# Designing an antibody against a BolA family regulator

A phenylalanine sits amid the strands of this site, its ring flanked by a glutamate and an acidic loop. The target is a BolA family transcriptional regulator from Pseudomonadota, and the binder is an antibody Fv. All structures and binding outcomes here are computed by a model, not measured.

Target sequence: MKAVDIEARISAGLEGAQVSVETDDEHHYFVTVIWTGFEGMAPLARQRAVYATLGDAFATGAVHALALKTWTPDQAK

Starting design: VH: QVQLVESGGGVVQPGRSLRLSCAASGFTFSKKKMHWVRQAPGKGLEWVALIYRDGSEKYYADSVKGRFTISRDNSKNTVYLQVNTLRAEDTALYYCARKVLSFEEPPINTLDYWGQGTLVTVSS VL: QSVLTQPPSVSAAPGQMVTISCSGSSSNIYAFDASWYQHLPGTAPKLLIYDTNKRPSGIPDRFSGSKSGTSVTLGITGLQTGDEADYYCGTRGLSAYDEVFGGGTKLTVL

Predicted structure:
């Protein structure tokens, strides 16, 4: 998948998030997400919230892996 | 040994064009994203453009959009920057740099090798 | 106008230590890892530090990096005359496609 398509899915699922996506091969992605909805979430829960926006992209092989950073706006200030 | 060697700079009048080249060696060029970064006299570094490893996607700084075109020839291990409609503010030393994205631990996301640069001077 | 702010110069004697600061914002330094580059004029810029505090192979451990909030710091101990150079910080912006850099710091070894 193209970086912009990954960005669009995450932005659609995490309303109001700021998203940065970077890839060389369109299968492995560096992803940074800044979202108010992460408040009160542990890192694993934040990761699961992001993964949920991608639906079956891992199962189909469209996405192989993410190197993921998740911040609240206060953590990112 | 990784090497990047830029060429094609020179002194040109405003509104003219140049084609910058970056010859790569010592790595699998066709598997790496390439960037152009410039440095105006007395200034810091400014990102200019990038191209994906297969040439499928290209991105530009707002300051150069519509005037500059990045391209690559993987059979020649070369990345190019066509610099059109040059302005005085485009005067700079132009570097090419290799992007590394590695998902091994620790993950790597950086510009790890650069060339020595080629000088573009826009002067009337 | 560099996106990241560095002091224009620092100096110290051989054998001493210096730190070079690089201040950014939530949309770059805080959100992403940073790199440091050494540039001797007339040569290619050289990667010193990636991932905020990691050294590539061949970089001695007297070079170090750290991060605090929206700032990163390069530390250089045991200064040598060969360390006299310009030093740049660099990172990502929230746009997936741009790199952002500091204005550079000239290190003079007296």
């Amino acid at each position: 998948m193209k970086a912009v398509d990954i960005e669009a899915r995450i932005s659609a699922g995490l309303e109001g998030a700021q998203v940065s996506v970077e890839t060389d091969d369109e299968h492995h992605y560096f992803v940074t997400v800044i979202w108010t909805g992460f408040e009160g979430m542990a890192p694993l829960a934040r990761q699961r919230a992001v993964y949920a926006t991608l639906g079956d992209a891992f199962a189909t092989g469209a996405v192989h892996a993410l190197a993921l950073k998740t911040w609240t706006p206060d953590q990112a200030k | 040994q990784v090497q990047l060697v830029e060429s094609g700079g020179g002194v040109v009048q405003p509104g003219r064009s140049l084609r910058l080249s970056c010859a790569a060696s010592g790595f699998t060029f066709s598997k790496k994203k390439m960037h152009w970064v410039r440095q105006a006299p007395g200034k810091g570094l400014e990102w200019v453009a990038l191209i994906y490893r297969d040439g499928s996607e290209k991105y530009y700084a707002d300051s150069v959009k519509g005037r500059f075109t990045i391209s690559r020839d993987n059979s020649k291990n070369t990345v190019y920057l066509q610099v059109n409609t040059l302005r005085a503010e485009d005067t700079a030393l132009y570097y090419c740099a290799r992007k590394v994205l590695s998902f091994e631990e620790p993950p790597i996301n950086t510009l790890d090798y650069w060339g020595q640069g080629t000088l573009v001077t826009v002067s009337s | 106008q560099s996106v990241l702010t560095q002091p224009p110069s620092v100096s110290a004697a051989p054998g001493q230590m210096v730190t070079i600061s690089c201040s950014g914002s939530s949309s770059n330094i805080y959100a992403f890892d940073a790199s440091w580059y050494q540039h001797l004029p007339g040569t290619a810029p050289k990667l010193l530090i990636y991932d905020t505090n990691k050294r590539p192979s061949g970089i001695p451990d007297r070079f170090s990096g750290s991060k605090s909030g929206t700032s990163v710091t390069l530390g250089i101990t045991g200064l040598q005359t060969g360390d006299e150079a310009d030093y740049y910080c660099g990172t990502r912006g929230l746009s997936a496609y741009d790199e952002v850099f500091g204005g550079g710091t000239k290190l003079t070894v007296l």

Numbering runs sequentially along each chain, not by an antibody scheme. Initially, heavy-chain CDR-H3 covers target F30, while light-chain loops reach the neighbouring strands and the terminal helix. Each round modifies the best design so far and is compared with it.

## Round 1

Light-chain F32, in CDR-L1, rests on target S20 and T32. What happens when F32A removes its ring?

Prediction: Binding is stronger, and F32A is kept. The antibody shifts, leaving the alanine grazing target Q75, A76 and K77. Light-chain D51 gains a salt bridge to target K69, and light-chain K67 bonds to the target K77 backbone. The ring may have obstructed this pose.

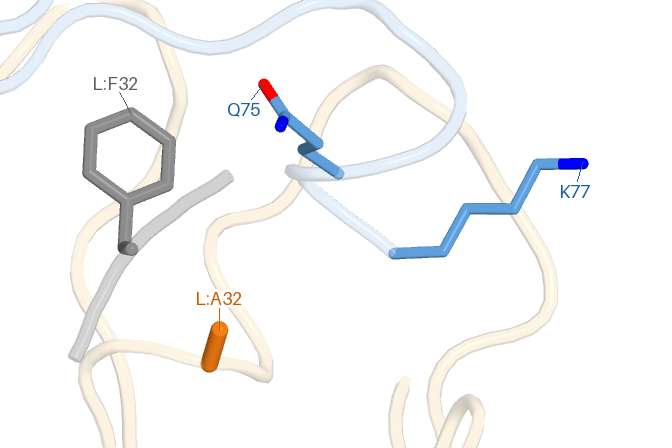
Light-chain F32A near target Q75 and K77, with the old binder laid onto the new pose (old side chain gray, new orange, target blue). The close-ups each come from a single predicted structure, whose polar contacts are dashed; the description keeps to bonds found in a majority of the models.

## Round 2

Heavy-chain L101, in CDR-H3, contacts target E22, T23, D24 and F30, while light-chain D33 skims target K69 and W71. How does heavy-chain L101G + light-chain D33Y fare?

Prediction: Binding is far weaker, and the model finds no reliable placement. Glycine strips away a contacting side chain and tyrosine adds bulk; either could be responsible.

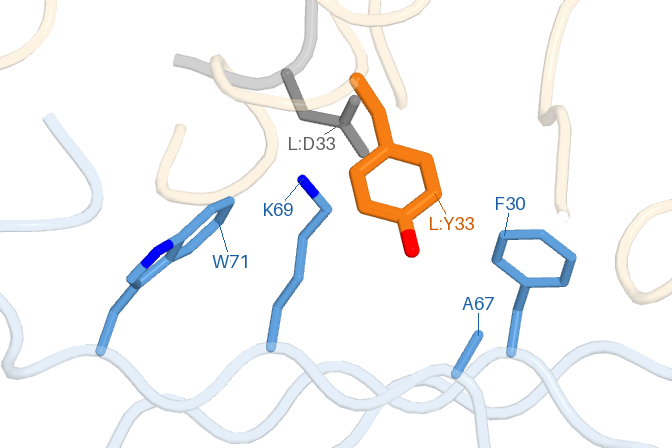
Light-chain D33Y, laid onto the earlier pose, with target F30, A67, K69 and W71.

## Round 3

Heavy-chain I108 only brushes target F30, as light-chain L94, in CDR-L3, does target Q18. What follows from heavy-chain I108P + light-chain L94I?

Prediction: Binding weakens sharply, and the pose becomes uncertain. Such light contacts hardly explain this. Proline might distort CDR-H3, though its effect is not isolated.

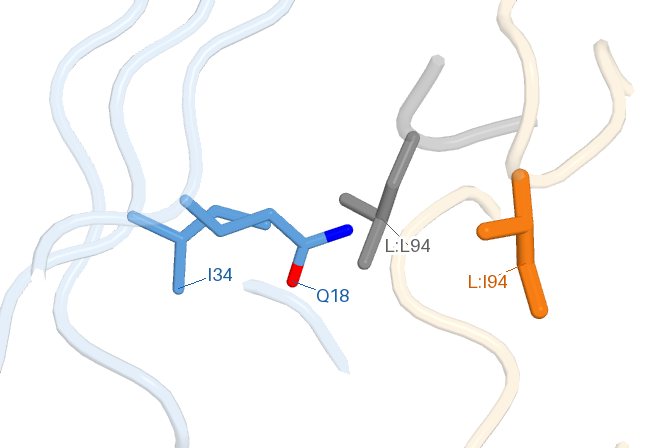
Light-chain L94I beside target Q18 and I34.

## Round 4

Light-chain L94 still just reaches target Q18. What does the larger ring of L94F do?

Prediction: Binding is about the same, so leucine stays. Phenylalanine spreads across target Q18, V19, S20 and I34, but the broader contact brings no clear benefit.

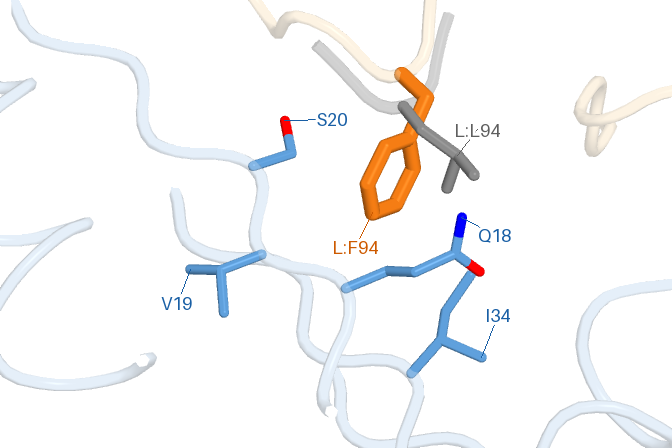
Light-chain L94F with target Q18, V19, S20 and I34.

## Round 5

Neighbouring light-chain S95 has no lasting contact with the target. Does S95Y change anything?

Prediction: Binding is weaker. Tyrosine finds no partner either, light-chain K67 and T70 lose hold of target K77, and heavy-chain D54 approaches the like-charged target E26. The effect seems indirect.

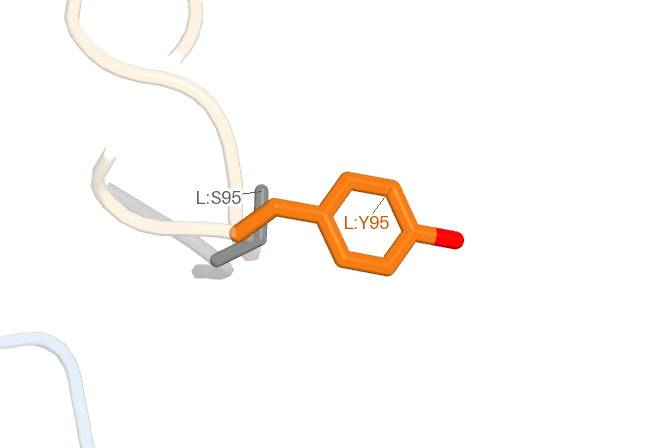
Light-chain S95Y, with no target residue close enough to draw.

## Round 6

Heavy-chain F103, in CDR-H3, lies against target H28, Y29, F30 and A67. Light-chain I29 grazes target A76, and light-chain D33 skims target K69 and W71. What comes of heavy-chain F103K + light-chain I29L + light-chain D33E?

Prediction: Binding is much weaker, with no dependable pose. Putting a charge on a largely aromatic patch is a plausible cause, but the other substitutions may contribute.

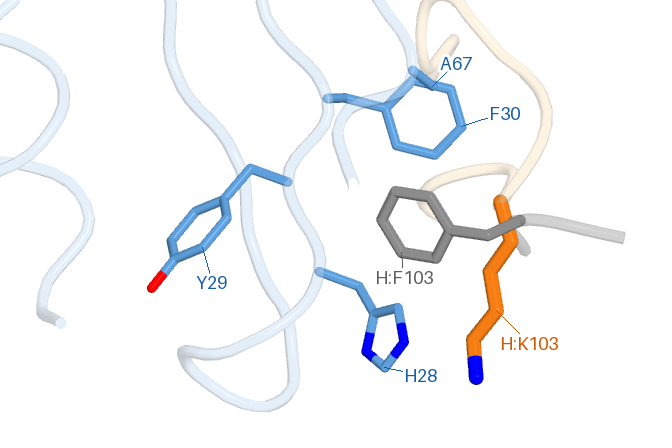
Heavy-chain F103K, laid onto the earlier pose, with target H28, Y29, F30 and A67.

## Round 7

Heavy-chain F103Y adds a hydroxyl to that same ring on target H28, Y29, F30 and A67. How does the site respond?

Prediction: Binding strengthens, and F103Y is carried forward. Tyrosine remains on target H28, Y29 and F30 and hydrogen-bonds to the target D24 backbone. It probably suits this spot because an aromatic surface borders a polar loop.

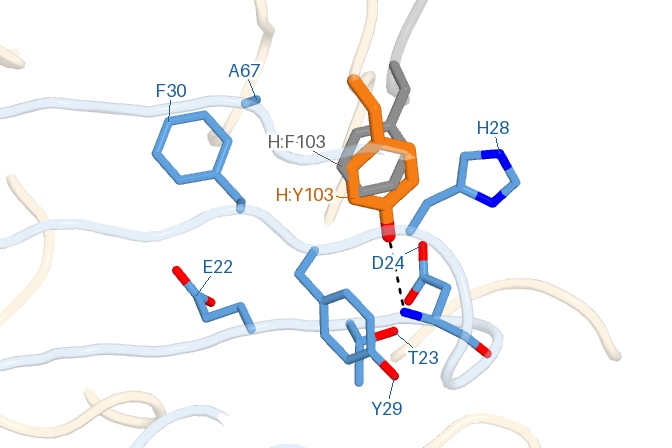
Heavy-chain F103Y with target D24, H28, Y29, F30 and A67.

## Round 8

Heavy-chain R53, in CDR-H2, contacts target D24 and D25, bonding to the D24 backbone. Light-chain A31 makes a backbone hydrogen bond with target A76, and light-chain L94 brushes target Q18. What does heavy-chain R53Y + light-chain A31I + light-chain L94F yield?

Prediction: Binding is stronger, and all three are kept. Heavy-chain Y53 rests on target D24, and light-chain F94 on target Q18. Light-chain I31 retains the backbone bond and reaches target K77, while light-chain A32 also bonds to target A76. A closer fit at the helix end may help, though no single substitution can be credited.

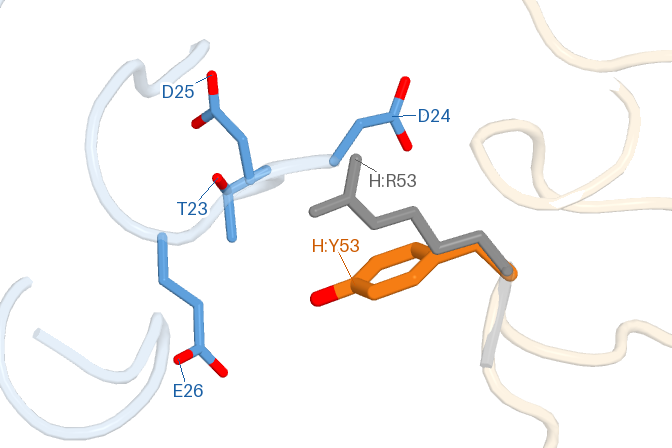
Heavy-chain R53Y beside target T23, D24, D25 and E26.

## Round 9

Heavy-chain L101 now lies along target E22, T23 and D24. What is the effect of the shorter, more polar L101T?

Prediction: Binding weakens. Threonine touches target F30 instead, and the salt bridge to target E22 passes from heavy-chain K99 to K33. It probably lacks the reach to cover the start of the acidic loop.

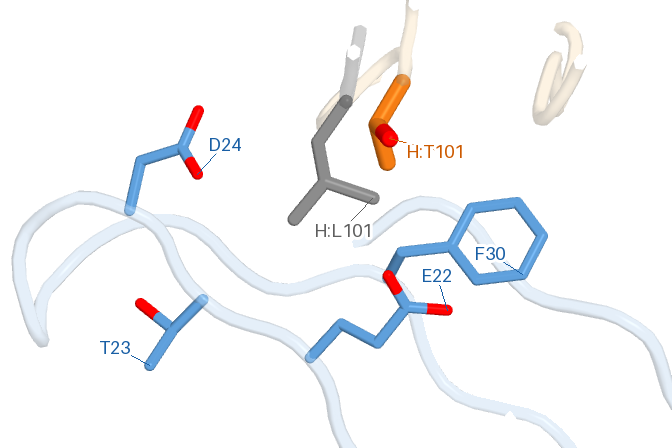
Heavy-chain L101T with target E22, T23, D24 and F30.

## Round 10

Heavy-chain Y53 leans on target D24. What happens with Y53V?

Prediction: Binding is essentially unchanged, and tyrosine stays. Valine touches the same aspartate, suggesting that this contact does not need a ring.

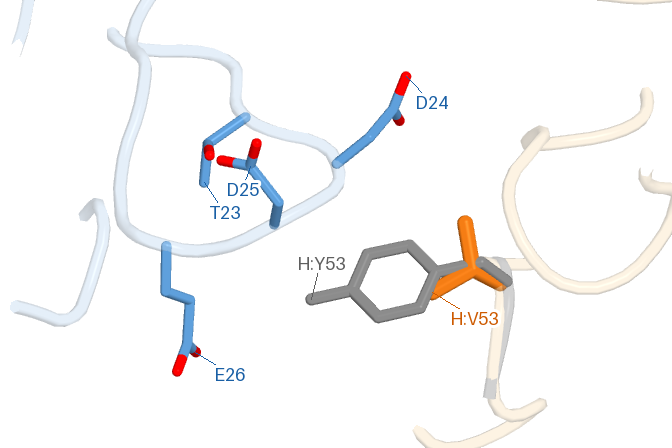
Heavy-chain Y53V beside target T23, D24, D25 and E26.

## Round 11

Heavy-chain Y53 touches target D24, while heavy-chain Y103 bonds to that residue's backbone and covers target H28, Y29, F30 and A67. How does heavy-chain Y53R + Y103S compare?

Prediction: Binding is far weaker. Arginine recovers its earlier contacts with target D24 and D25, but serine leaves the aromatic patch and touches only target A65 and A67. Since earlier designs accommodated the arginine, losing the ring at 103 is the likelier cause.

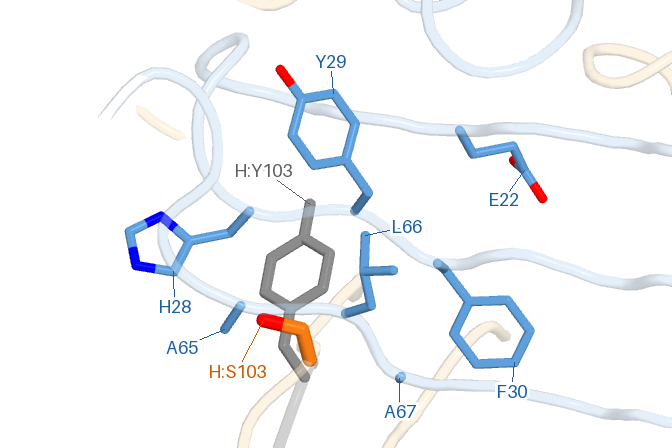
Heavy-chain Y103S with target H28, Y29, F30, A65 and A67.

## Round 12

Light-chain Y30, in CDR-L1, contacts target T32, I34 and W71; light-chain Y97, in CDR-L3, has no regular partner. What does light-chain Y30T + Y97K bring?

Prediction: The pair gives stronger binding and is adopted. Threonine stays on target W71 and hydrogen-bonds to the target A76 backbone, while lysine makes no stable contact. Heavy-chain Y103 gains a bond to the target D24 side chain. These bonds may contribute, but the substitutions' effects cannot be separated.

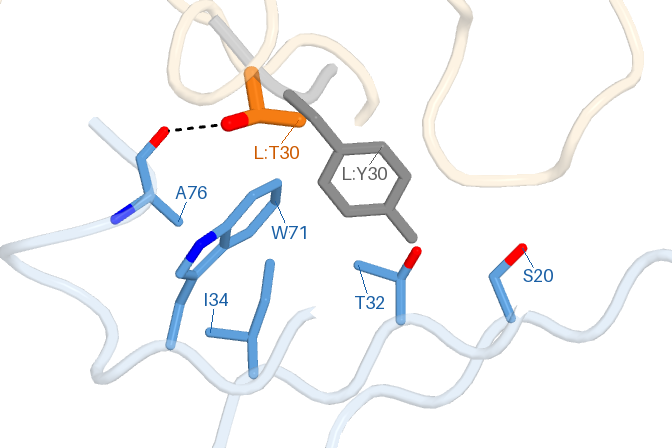
Light-chain Y30T with target T32, I34, W71 and A76.

## Round 13

Light-chain R92, in CDR-L3, forms a salt bridge with target E22 and a hydrogen bond with target T32. Light-chain S95 grazes target S20. Where does light-chain R92W + S95L lead?

Prediction: Binding falls steeply. Tryptophan reaches target F30 but replaces neither polar interaction, and leucine finds no partner. Losing the charge pair is a reasonable explanation, although a larger residue at 95 also fared poorly on its own in round 5.

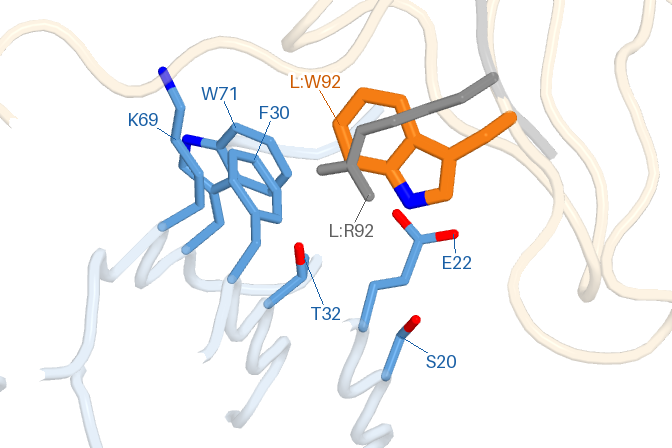
Light-chain R92W with target E22, F30 and T32.

## Round 14

Heavy-chain Y103 bonds to target D24 and covers target H28, Y29, F30 and A67. Heavy-chain N109, also in CDR-H3, bonds to target E22 and touches target F30. What results from heavy-chain Y103H + N109F?

Prediction: Binding is much weaker. Histidine keeps only target F30. Phenylalanine contacts target E22, F30 and K69 but cannot hydrogen-bond through its ring, and light-chain R92 loses its salt bridge. The new packing apparently cannot make up for the lost interactions.

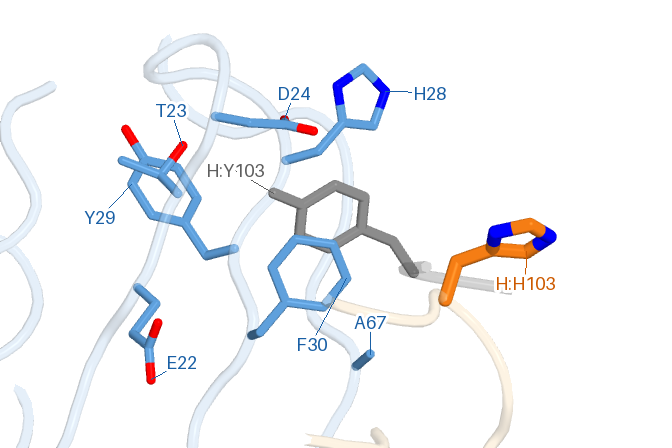
Heavy-chain Y103H with target D24, H28, Y29, F30 and A67.

## Round 15

Heavy-chain E104, in CDR-H3, makes no persistent target contact. What does E104G do?

Prediction: Binding hardly moves, and glutamate stays. Glycine is equally out of touch, so this side chain appears to contribute little.

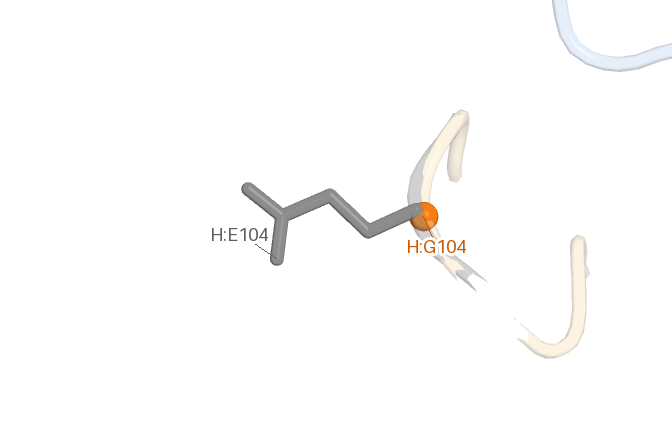
Heavy-chain E104G, with no target residue near enough to show.

## Round 16

Heavy-chain L101 contacts target E22, T23 and F30, and light-chain A96 rests on target E22. How does heavy-chain L101R + light-chain A96P perform?

Prediction: Binding is similar, and neither is kept. Arginine lies against target E22 and F30 and forms salt bridges with target E22 and D24. Proline loses contact, and light-chain F94 gives up its backbone bond with target S20. Gains and losses may cancel.

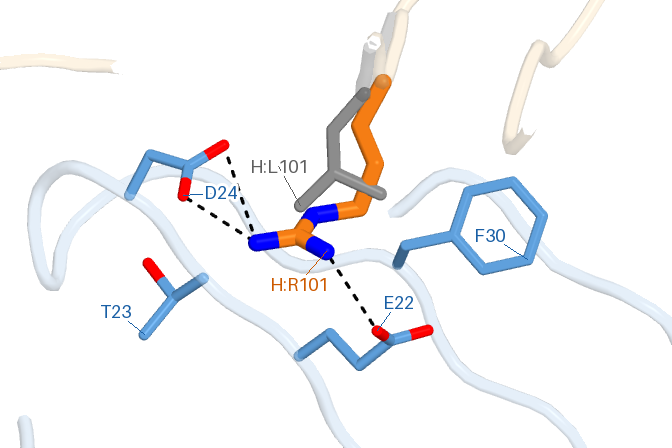
Heavy-chain L101R with target E22, T23, D24 and F30.

## Round 17

Heavy-chain Y53 touches target D24. Light-chain F94 now spans target Q18, V19, S20, T32 and I34. What follows from heavy-chain Y53F + light-chain F94K?

Prediction: Binding stays roughly level, so the design is unchanged. Phenylalanine keeps the target D24 contact, while lysine retains only target Q18 and I34. Light-chain R92 also loses its salt bridge. The contacts do not explain why these losses cost so little.

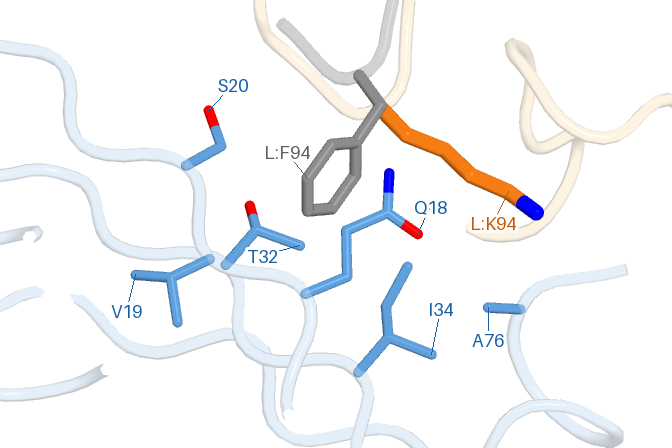
Light-chain F94K with target Q18, V19, S20, T32 and I34.

## Round 18

Heavy-chain P107, in CDR-H3, contacts target F30 and A67. Light-chain T30 touches target W71 and bonds to the target A76 backbone. What happens with heavy-chain P107S + light-chain T30Y?

Prediction: Binding is stronger, and both are kept. Serine stays on target F30. The restored tyrosine now hydrogen-bonds to target Q18 and rests on target I34 and A76, while light-chain I31 and A32 gain backbone bonds with target A76. Tyrosine may fit differently in this altered setting, or serine may relax CDR-H3.

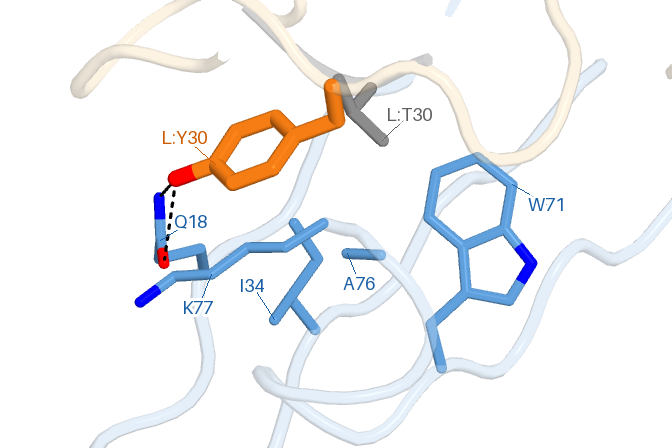
Light-chain T30Y with target Q18, I34, W71, A76 and K77.

## What this target wants

The round 18 design is the best overall, with a confidently modelled interface and far stronger predicted binding than the start. It carries heavy-chain R53Y + F103Y + P107S and light-chain A31I + F32A + L94F + Y97K.

Final design: VH: QVQLVESGGGVVQPGRSLRLSCAASGFTFSKKKMHWVRQAPGKGLEWVALIYYDGSEKYYADSVKGRFTISRDNSKNTVYLQVNTLRAEDTALYYCARKVLSYEEPSINTLDYWGQGTLVTVSS VL: QSVLTQPPSVSAAPGQMVTISCSGSSSNIYIADASWYQHLPGTAPKLLIYDTNKRPSGIPDRFSGSKSGTSVTLGITGLQTGDEADYYCGTRGFSAKDEVFGGGTKLTVL

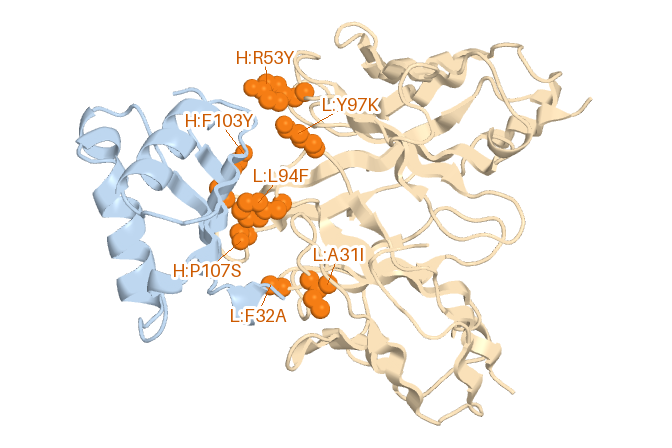
The final complex, with the target pale blue, the binder pale orange and side chains that differ from the start as orange spheres.

The predictions favor tyrosine at heavy-chain 103, covering target H28, Y29 and F30 while bonding to D24, and a long side chain such as leucine at heavy-chain 101. Around target E22 they favor positive or hydrogen-bonding partners: heavy-chain K33 and N109, and light-chain R92, although its salt bridge is lost without clear cost in round 17.

At the other end, they favor a small residue at light-chain 32, in a pose where the CDR-L1 backbone meets target A76 and light-chain D51 pairs with target K69. Heavy-chain 53 and 104 and light-chain 94 appear more tolerant.

The modelled results argue against shortening heavy-chain 101 or putting tyrosine at light-chain 95. On the less certain evidence of combined substitutions, they also discourage lysine, serine or histidine at heavy-chain 103, proline at heavy-chain 108, and large aromatic rings in place of the polar partners of target E22.